# Substitutions in an antibody Fv against a DUF2188 protein

The target is a DUF2188 domain-containing protein from Actinokineospora, and the sequence used may be just one domain of it. The site of interest combines one face of a helix with neighbouring strands and loops.

Target sequence: MFEPILANYTRDGDDWKVEVTGGDEVLTATAPGLIAARDQADQLAERIAPGDQPRTVVHTLDGDALGFTTAYLTARLATPPPGPPPATDEATTA

Starting Fv: VH: EVQLQQSGAELVKPGASVKLSCTSSGFTFPNDYIQWVKQRPEEGLEWIGRIHPILKQVKYDPKFQGKATITVDTSSNTAYLQLNSLTSEDTALYYCTRLEFDDLKTFDYWGQGTLVTVSA VL: DIQMTQSPASLSASVGETVTITCRASGNIGFFLSWFQQKQGKSPQLLVYSASNLADGVPSRFSGSGSGTQYSLKINSLQPEDFGTYYCQHLGRTPFTFGGGTKLEIK

The predicted pose of the binder on its target:
Amino acid sequence: MFEPILANYTRDGDDWKVEVTGGDEVLTATAPGLIAARDQADQLAERIAPGDQPRTVVHTLDGDALGFTTAYLTARLATPPPGPPPATDEATTA
Amino acid sequence: EVQLQQSGAELVKPGASVKLSCTSSGFTFPNDYIQWVKQRPEEGLEWIGRIHPILKQVKYDPKFQGKATITVDTSSNTAYLQLNSLTSEDTALYYCTRLEFDDLKTFDYWGQGTLVTVSA
Amino acid sequence: DIQMTQSPASLSASVGETVTITCRASGNIGFFLSWFQQKQGKSPQLLVYSASNLADGVPSRFSGSGSGTQYSLKINSLQPEDFGTYYCQHLGRTPFTFGGGTKLEIK
Repeated sequence: MFEPILANYTRDGDDWKVEVTGGDEVLTATAPGLIAARDQADQLAERIAPGDQPRTVVHTLDGDALGFTTAYLTARLATPPPGPPPATDEATTA
Repeated sequence: EVQLQQSGAELVKPGASVKLSCTSSGFTFPNDYIQWVKQRPEEGLEWIGRIHPILKQVKYDPKFQGKATITVDTSSNTAYLQLNSLTSEDTALYYCTRLEFDDLKTFDYWGQGTLVTVSA
Repeated sequence: DIQMTQSPASLSASVGETVTITCRASGNIGFFLSWFQQKQGKSPQLLVYSASNLADGVPSRFSGSGSGTQYSLKINSLQPEDFGTYYCQHLGRTPFTFGGGTKLEIK
């Protein structure tokens, strides 16, 4: 009954691919970064197990759960907290 | 509300084996690692190893390779630590502990500890 | 394997003083360093995670700092309830070794 949903991440060049498996269903997505890839995996997991009874999602990087956790937290901690938008001196493209 | 309940104290003979348990309550079986930690009064905390309860992946500190075996039973939300070929050096308090990563926060949960006494 | 060198091993201080405990990792562990407090007869409790973030319920007189290989735990305005033993632990890669501990005694 409580079969977990597996989300396995791999690098695909400059992108990330995630394969989400639940029972007999396999869904995939590609994203430009690991944070975005996890957002896609969460949406795919919802498609596999919609409703009021969420299933555990296990995230792995190349089959390694610690590898995923380390990479994900590194990406999240390297992203500055939201603050007032900076002046757009380098991001201004006219 | 999350609790880790450990099995009771053990008094065992040298050369024997013992199996300690750690049962989770207040949540379903965690999708992060369950870890075991040894503490002798004068040596502080020693990390024994961890298991991913769903993937069944186990890692040990090399010092405990062959001494310790970590397993889980997901149907009962229970992790186990088996200690083999006991000696007086294994007399210690043994904790199970769990780390949970939620958003950018880390939470820890510790059992109350199980005292193992190895006595000739 | 990454080894944690924690200092000092013991420390006596008066109520109201500021104390600092340090940990050095033998290899780069980035921000993956936690601090724990263990009071006599109790299980350890998380004080600081990710080098500098206070766990819920931890008084603001505690602070953590550092990255890479050098980390510190600072306790401002030491209180009698801060008596106990403090440990660092890294979560860089297994084995997740602890520092040797710092026993803090109140004068």

On the target, the helix contributes A65, L66, T69, T70, L73, T74 and L77, the strands L6 and V57 to T60, and the loops P4, T56 and G63. Binder residues are labelled VH or VL and numbered sequentially along each chain, without an antibody numbering scheme.

Every structure and binding outcome here comes from computation rather than experiment. Each candidate is compared with its parent, the best design so far. The starting Fv has no reliable modelled position on the target.

## Candidate 1: VH Y33->S, VH L55->F, VL F32->Y

Should these substitutions be adopted, the target is predicted to be held more weakly. They remove a ring from CDR-H1, add one to CDR-H2 and put a hydroxyl on a CDR-L1 ring. Neither parent nor candidate docks reliably, so contacts cannot explain the loss, and the parent stays.

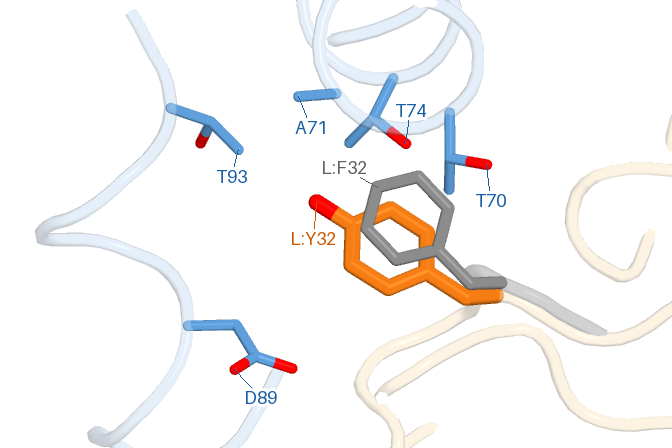
VL F32->Y near target T70, A71 and T74, with the parent overlaid on the new pose, the old side chain gray, the new one orange and target residues blue. Each close-up shows one of several predicted models, with close polar atoms joined by dashes; only those that persist from model to model count as bonds in the text.

## Candidate 2: VH L104->A

VH L104->A, applied to the parent, yields a looser predicted binder and is dropped. Alanine trims a branched hydrophobic side chain in CDR-H3 to a methyl group. Lost nonpolar surface may be the cost, but there is no trustworthy pose to confirm it.

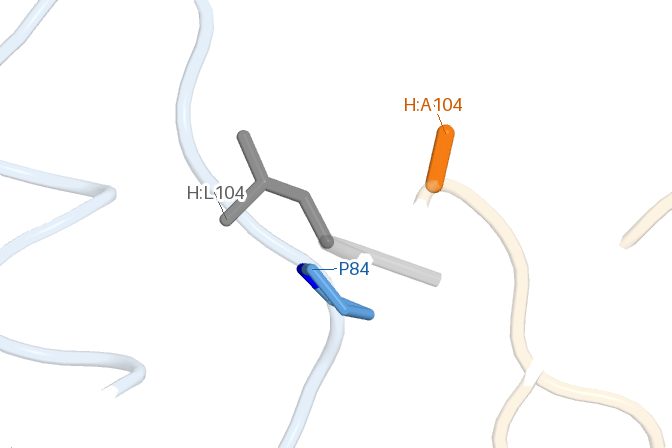
VH L104->A near target P84, with the parent overlaid on the new pose.

## Candidate 3: VH H52->N, VH D103->E, VL F31->W

Against the target, this variant is computed to perform worse than the parent, which stays. An amide replaces the CDR-H2 imidazole, a CDR-H3 acid lengthens and a CDR-L1 ring grows. These are fairly conservative changes, and with the docking still uncertain, none can be singled out.

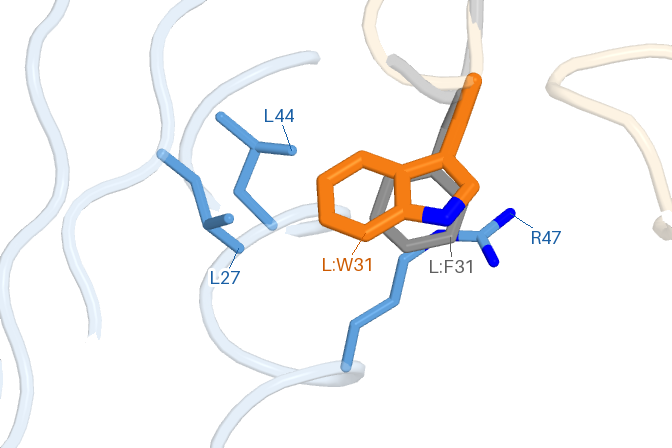
VL F31->W near target L27, L44 and R47, with the parent superimposed.

## Candidate 4: VH L55->V, VH D103->V

With these two valines, the Fv is expected to hold the target more weakly. One shortens a CDR-H2 hydrophobe and the other removes a negative charge from CDR-H3. No dependable binding geometry emerges, and neither is kept.

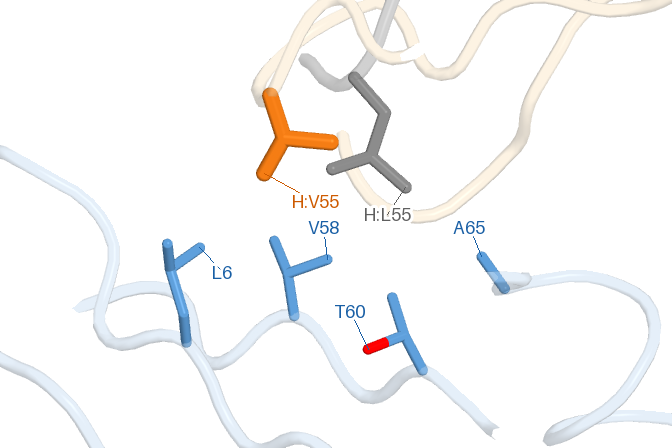
VH L55->V near target L6, V58, T60 and A65.

## Candidate 5: VH Y33->D, VH H52->Y, VL F96->R

Together, these substitutions yield a looser modelled binder and are discarded. Charges replace aromatic rings in CDR-H1 and CDR-L3, while CDR-H2 gains a larger ring. Charges are costly to bury without partners, though without a settled pose that explanation is a guess.

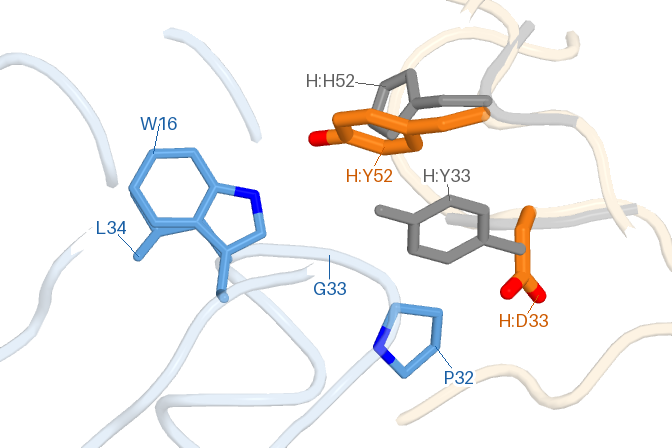
VH H52->Y and VH Y33->D near target W16, P32, G33 and L34, with the parent superimposed.

## Candidate 6: VH I54->V, VH L55->Q, VL G92->L

This variant is predicted to fare worse than the parent, which is retained. The tip of CDR-H2 becomes less hydrophobic, and a flexible CDR-L3 glycine gives way to a bulky leucine. The Fv's placement remains too doubtful to reveal a cause.

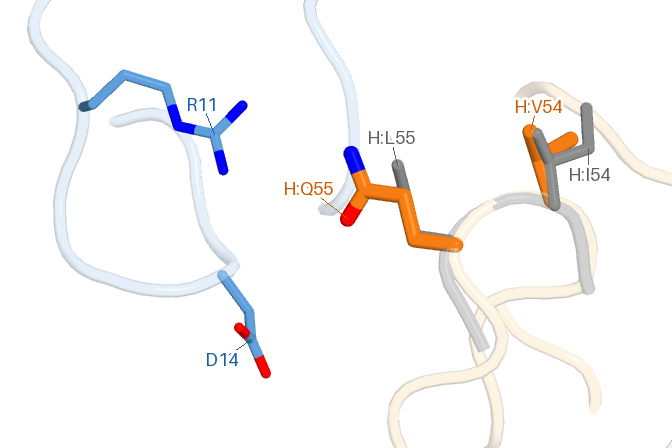
VH L55->Q and VH I54->V near target R11 and D14, with the parent superimposed.

## Candidate 7: VH L104->T, VL F32->L, VL F96->L

Should all three be adopted, the predicted grip on the target weakens. CDR-H3 takes a smaller, more polar residue, and CDR-L1 and CDR-L3 each lose a flat ring. The reduced packing surface may matter, but no reliable contacts show this. The parent stays.

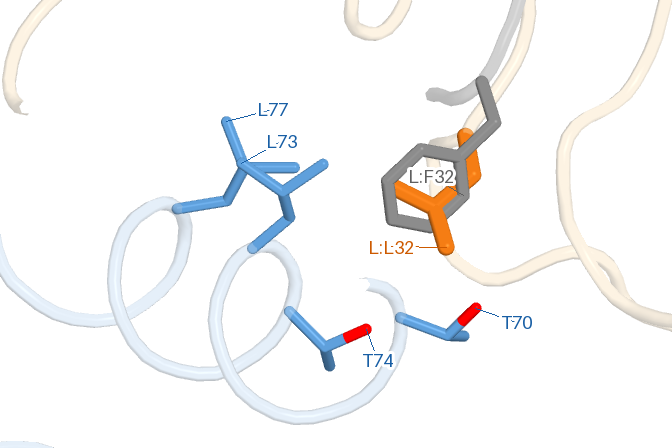
VL F32->L near target T70, L73, T74 and L77.

## Candidate 8: VH I54->L, VH Q57->H, VH L104->V

Applied to the parent, this set gives a looser computed binder and is set aside. In CDR-H2 it moves a side-chain branch and exchanges an amide for an imidazole, and in CDR-H3 it shortens the leucine. The pose is again unresolved, leaving the loss unexplained.

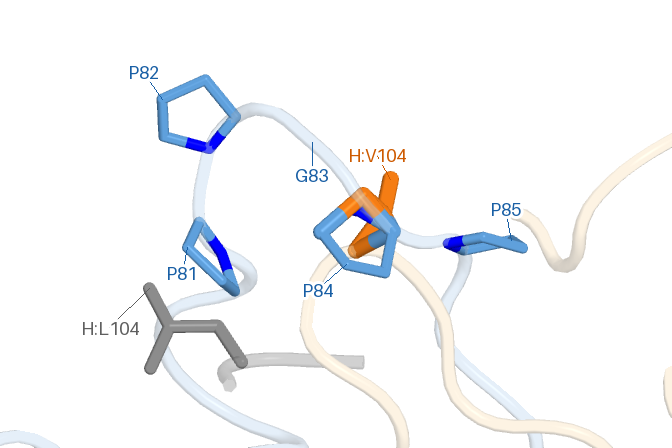
VH L104->V near target P81 to P85, with the parent superimposed.

## Candidate 9: VH P30->A, VL T94->S

Against the target, this variant is predicted to perform better than the parent, and both substitutions are carried forward. The Fv now has a credible pose, in which VH A30 in CDR-H1 grazes target T56, V57 and V58. VL S94 in CDR-L3 makes no consistent contact.

Proline restricts the backbone, so removing it may let CDR-H1 settle beside the target strand. Because the two changes arrive together, neither can take the credit alone.

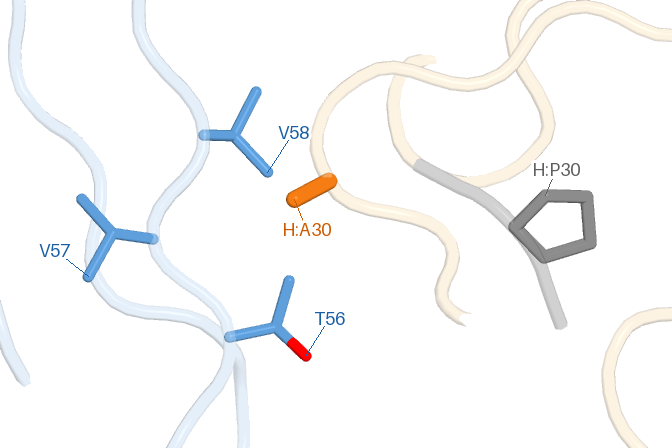
VH P30->A near target T56, V57 and V58, with the parent superimposed.

## Candidate 10: VH Y33->F

Should VH Y33->F be adopted, the target is expected to be held about equally tightly, so the parent stays. The CDR-H1 tyrosine rests against target A65 and L66 and hydrogen-bonds to the L66 backbone. Phenylalanine keeps the packing and loses the bond. This suggests that the bond adds little, perhaps because it only replaces bonds to water.

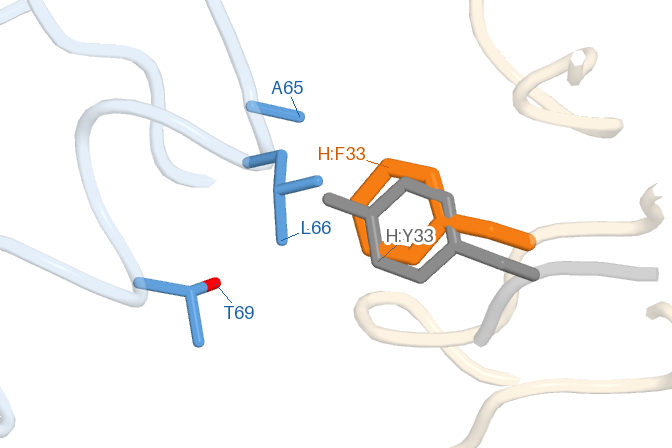
VH Y33->F near target A65, L66 and T69.

## Candidate 11: VH P53->V

VH P53->V, applied to the parent, yields a tighter predicted binder and is kept. Neither residue at this CDR-H2 position makes lasting contact with the target, and VH Y33 even loses its packing against target L66. The contacts therefore do not explain the gain. One possibility is that valine lets the loop adopt a more suitable shape.

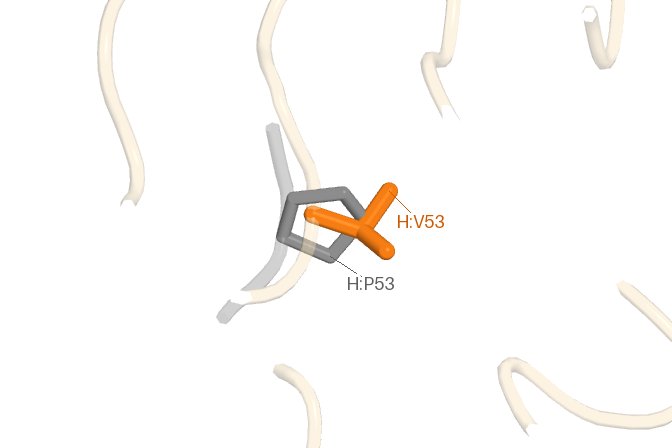
VH P53->V with the parent superimposed and no target residue close enough to draw.

## Candidate 12: VH D103->N, VH L104->F, VL S50->A

This variant is computed to perform far worse than the parent and is rejected. In CDR-H3, VH D103 forms a salt bridge with target R76 that neutral asparagine cannot keep. VH L104 lies against target R76 and L77, whereas phenylalanine meets L73 and L77. In CDR-L2, alanine gives up the faint contact between VL S50 and target L77.

The pose also shifts, and VH N31 loses its hydrogen bond to target T69. The lost polar pairings plausibly contribute, but no substitution is tested separately.

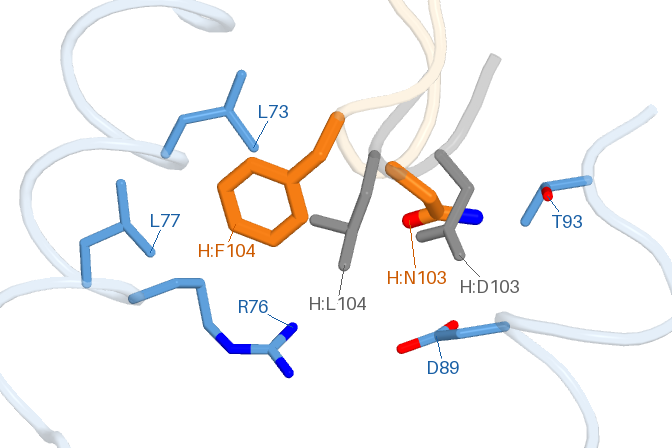
VH L104->F and VH D103->N near target L73, R76 and L77, with the parent superimposed.

## Candidate 13: VH Y33->W, VL R93->G

With this pair, the modelled hold on the target is about unchanged, and the parent stays. Tryptophan trades the tyrosine's backbone hydrogen bond for packing against target A65 and L66. Glycine in CDR-L3 removes the contact between VL R93 and target A87. The Fv moves, and VH F101 gains packing against target L73, so gains and losses may cancel.

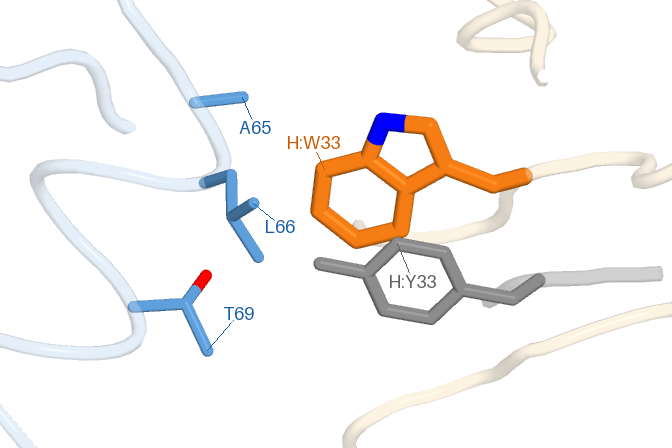
VH Y33->W near target A65, L66 and T69.

## Candidate 14: VH V58->I, VH D103->Y, VL F32->W

These substitutions yield a far looser predicted binder and are discarded. In the parent, VH V58 in CDR-H2 has no stable target contact, VH D103 pairs with target R76, and VL F32 sits against target T70, L73 and P86. The candidate no longer docks convincingly at all. Losing the charge pair or crowding the helix with a larger ring could each be responsible.

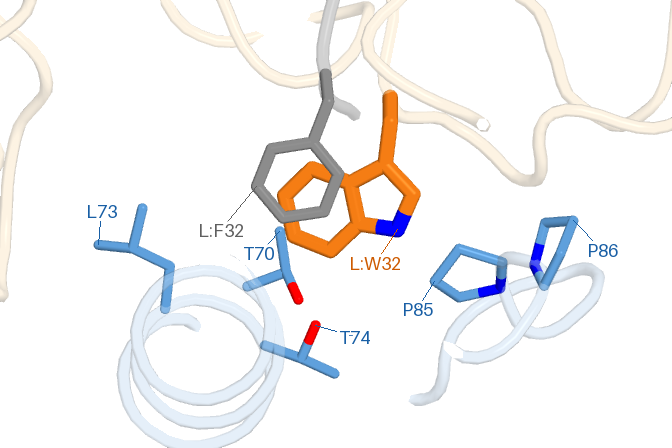
VL F32->W near target T70, L73, T74 and P86.

## Candidate 15: VH Y33->F, VH F101->A, VL G92->S

Against the target, this variant is predicted to outperform the parent, and all three substitutions are carried forward. VH F33 packs against target L66 where tyrosine bonded to its backbone. In CDR-H3, the packing of VH F101 against target T69 gives way to a hydrogen bond between the VH A101 backbone and that threonine. VL S92 brushes target L66 and T70 as glycine does, but no longer A87.

The pose shifts, bringing VH L104 off target R76 and onto L66 and T69. The salt bridge from VH D103 to target R76 disappears, as does the bond from VH N31 to target T69, so neither is indispensable. Removing the bulky CDR-H3 ring may let the loop sit closer to the helix, although that change is not isolated.

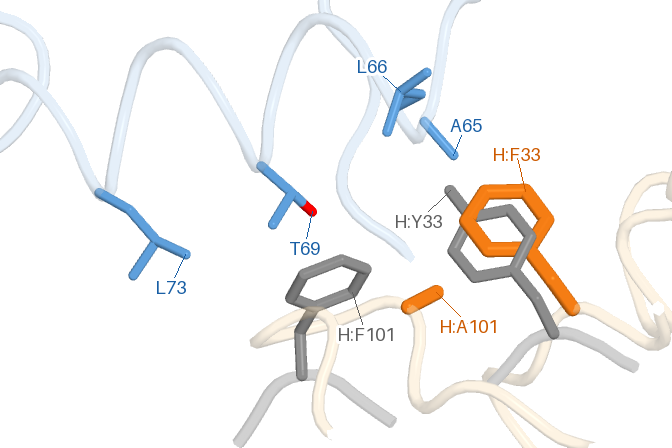
VH Y33->F and VH F101->A near target A65, L66, T69 and L73.

## Candidate 16: VH D102->Y, VL S92->G, VL S94->R

Should these be adopted, the target is predicted to be held far more weakly, so the parent stays. VH D102 in CDR-H3 lightly contacts target V57, H59, T69 and L73, whereas tyrosine hydrogen-bonds to the V57 backbone. VL G92 still skims target L66 but loses T70, and VL R94 loses the serine's slight contact with target L66.

The new bond evidently does not compensate. Added bulk or the shift toward positive charge may be responsible, but the effects cannot be separated.

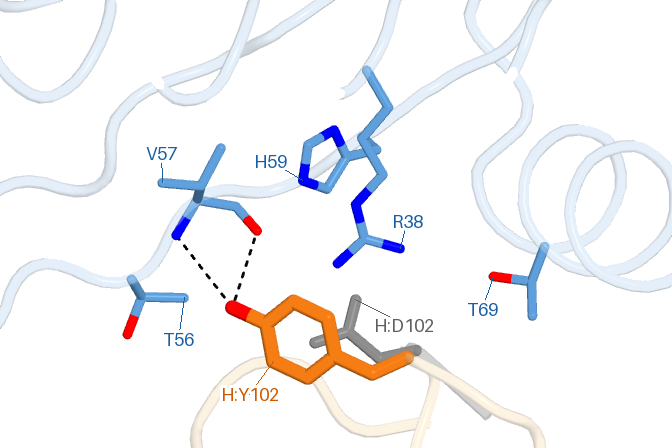
VH D102->Y near target R38, T56, V57, H59 and T69.

## Candidate 17: VL S94->L

VL S94->L, applied alone, yields a looser computed binder and is dropped. Serine only grazes target L66, while leucine packs against it, so the contacts by themselves do not account for the loss. This CDR-L3 position may prefer a small side chain, an inference that also fits the mixed candidates in which serine replaces threonine and arginine replaces serine.

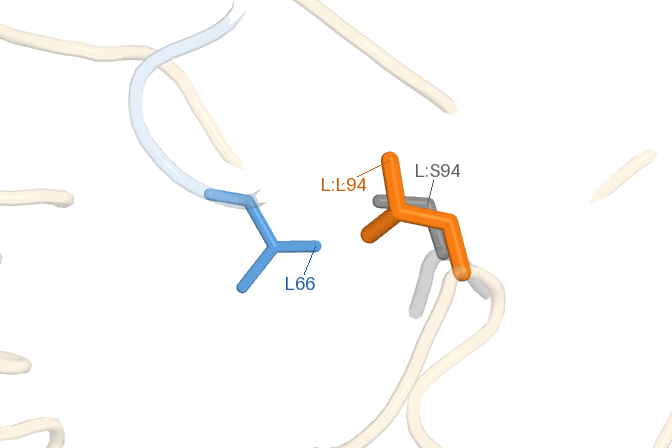
VL S94->L near target L66.

## Candidate 18: VH D108->S

Against the target, the VH D108->S variant is predicted to perform on par with the parent and is not adopted. Neither residue, at the base of CDR-H3, engages the target steadily, which may be why removing the charge matters little.

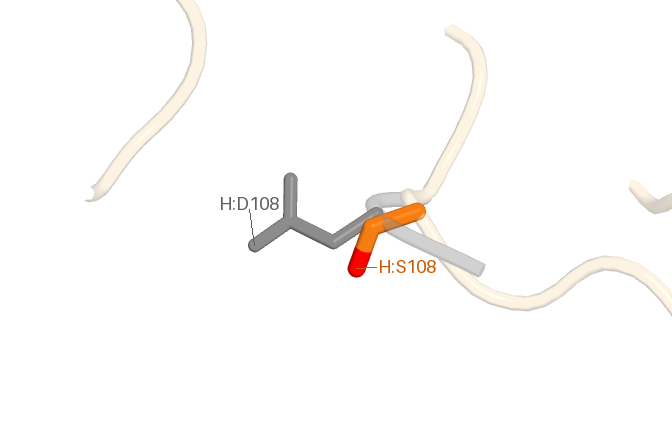
VH D108->S with the parent superimposed and no target residue close enough to draw.

## The resulting design

Candidate 15 is the best design overall, with far better predicted binding than the start and a confidently modelled interface. It carries VH P30->A, Y33->F, P53->V and F101->A, together with VL G92->S and T94->S.

Final Fv: VH: EVQLQQSGAELVKPGASVKLSCTSSGFTFANDFIQWVKQRPEEGLEWIGRIHVILKQVKYDPKFQGKATITVDTSSNTAYLQLNSLTSEDTALYYCTRLEADDLKTFDYWGQGTLVTVSA VL: DIQMTQSPASLSASVGETVTITCRASGNIGFFLSWFQQKQGKSPQLLVYSASNLADGVPSRFSGSGSGTQYSLKINSLQPEDFGTYYCQHLSRSPFTFGGGTKLEIK

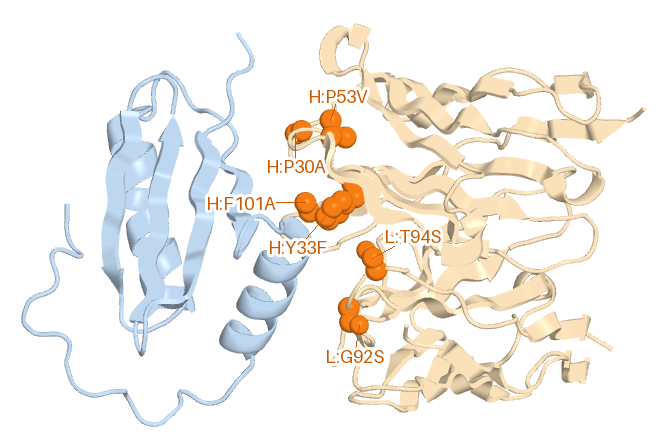
The whole final complex, with the target pale blue, the binder pale orange and side chains that differ from the start as orange spheres.

## What this target wants from a binder

The predictions favor hydrophobic and aromatic cover along the target helix. VH F33, VH L104 and VL F96 gather around target L66, with VH L104 also reaching target T69. VL F32 covers target T70 and L73, and VL F31 covers target L73 and L77. At VH 33, an aromatic ring appears to suffice without a hydroxyl.

A second patch centres on target V58, which meets the ring of VH H52 and the aliphatic side chains of VH I54 and L55. VH I54 also reaches target P4 and T56. Hydrogen bonds join VH Q57 to the target G63 backbone and the VH A101 backbone to target T69.

Around these contacts, the predictions favor valine over proline at VH 53. They also lean toward small residues at VH 30, VH 101, VL 92 and VL 94, mostly on evidence from grouped substitutions. They disfavor leucine at VL 94 and, in the starting Fv, alanine at VH 104. More tentatively, they argue against new aromatic rings at VH 102 to 104, since every combination containing one is predicted to bind far more weakly.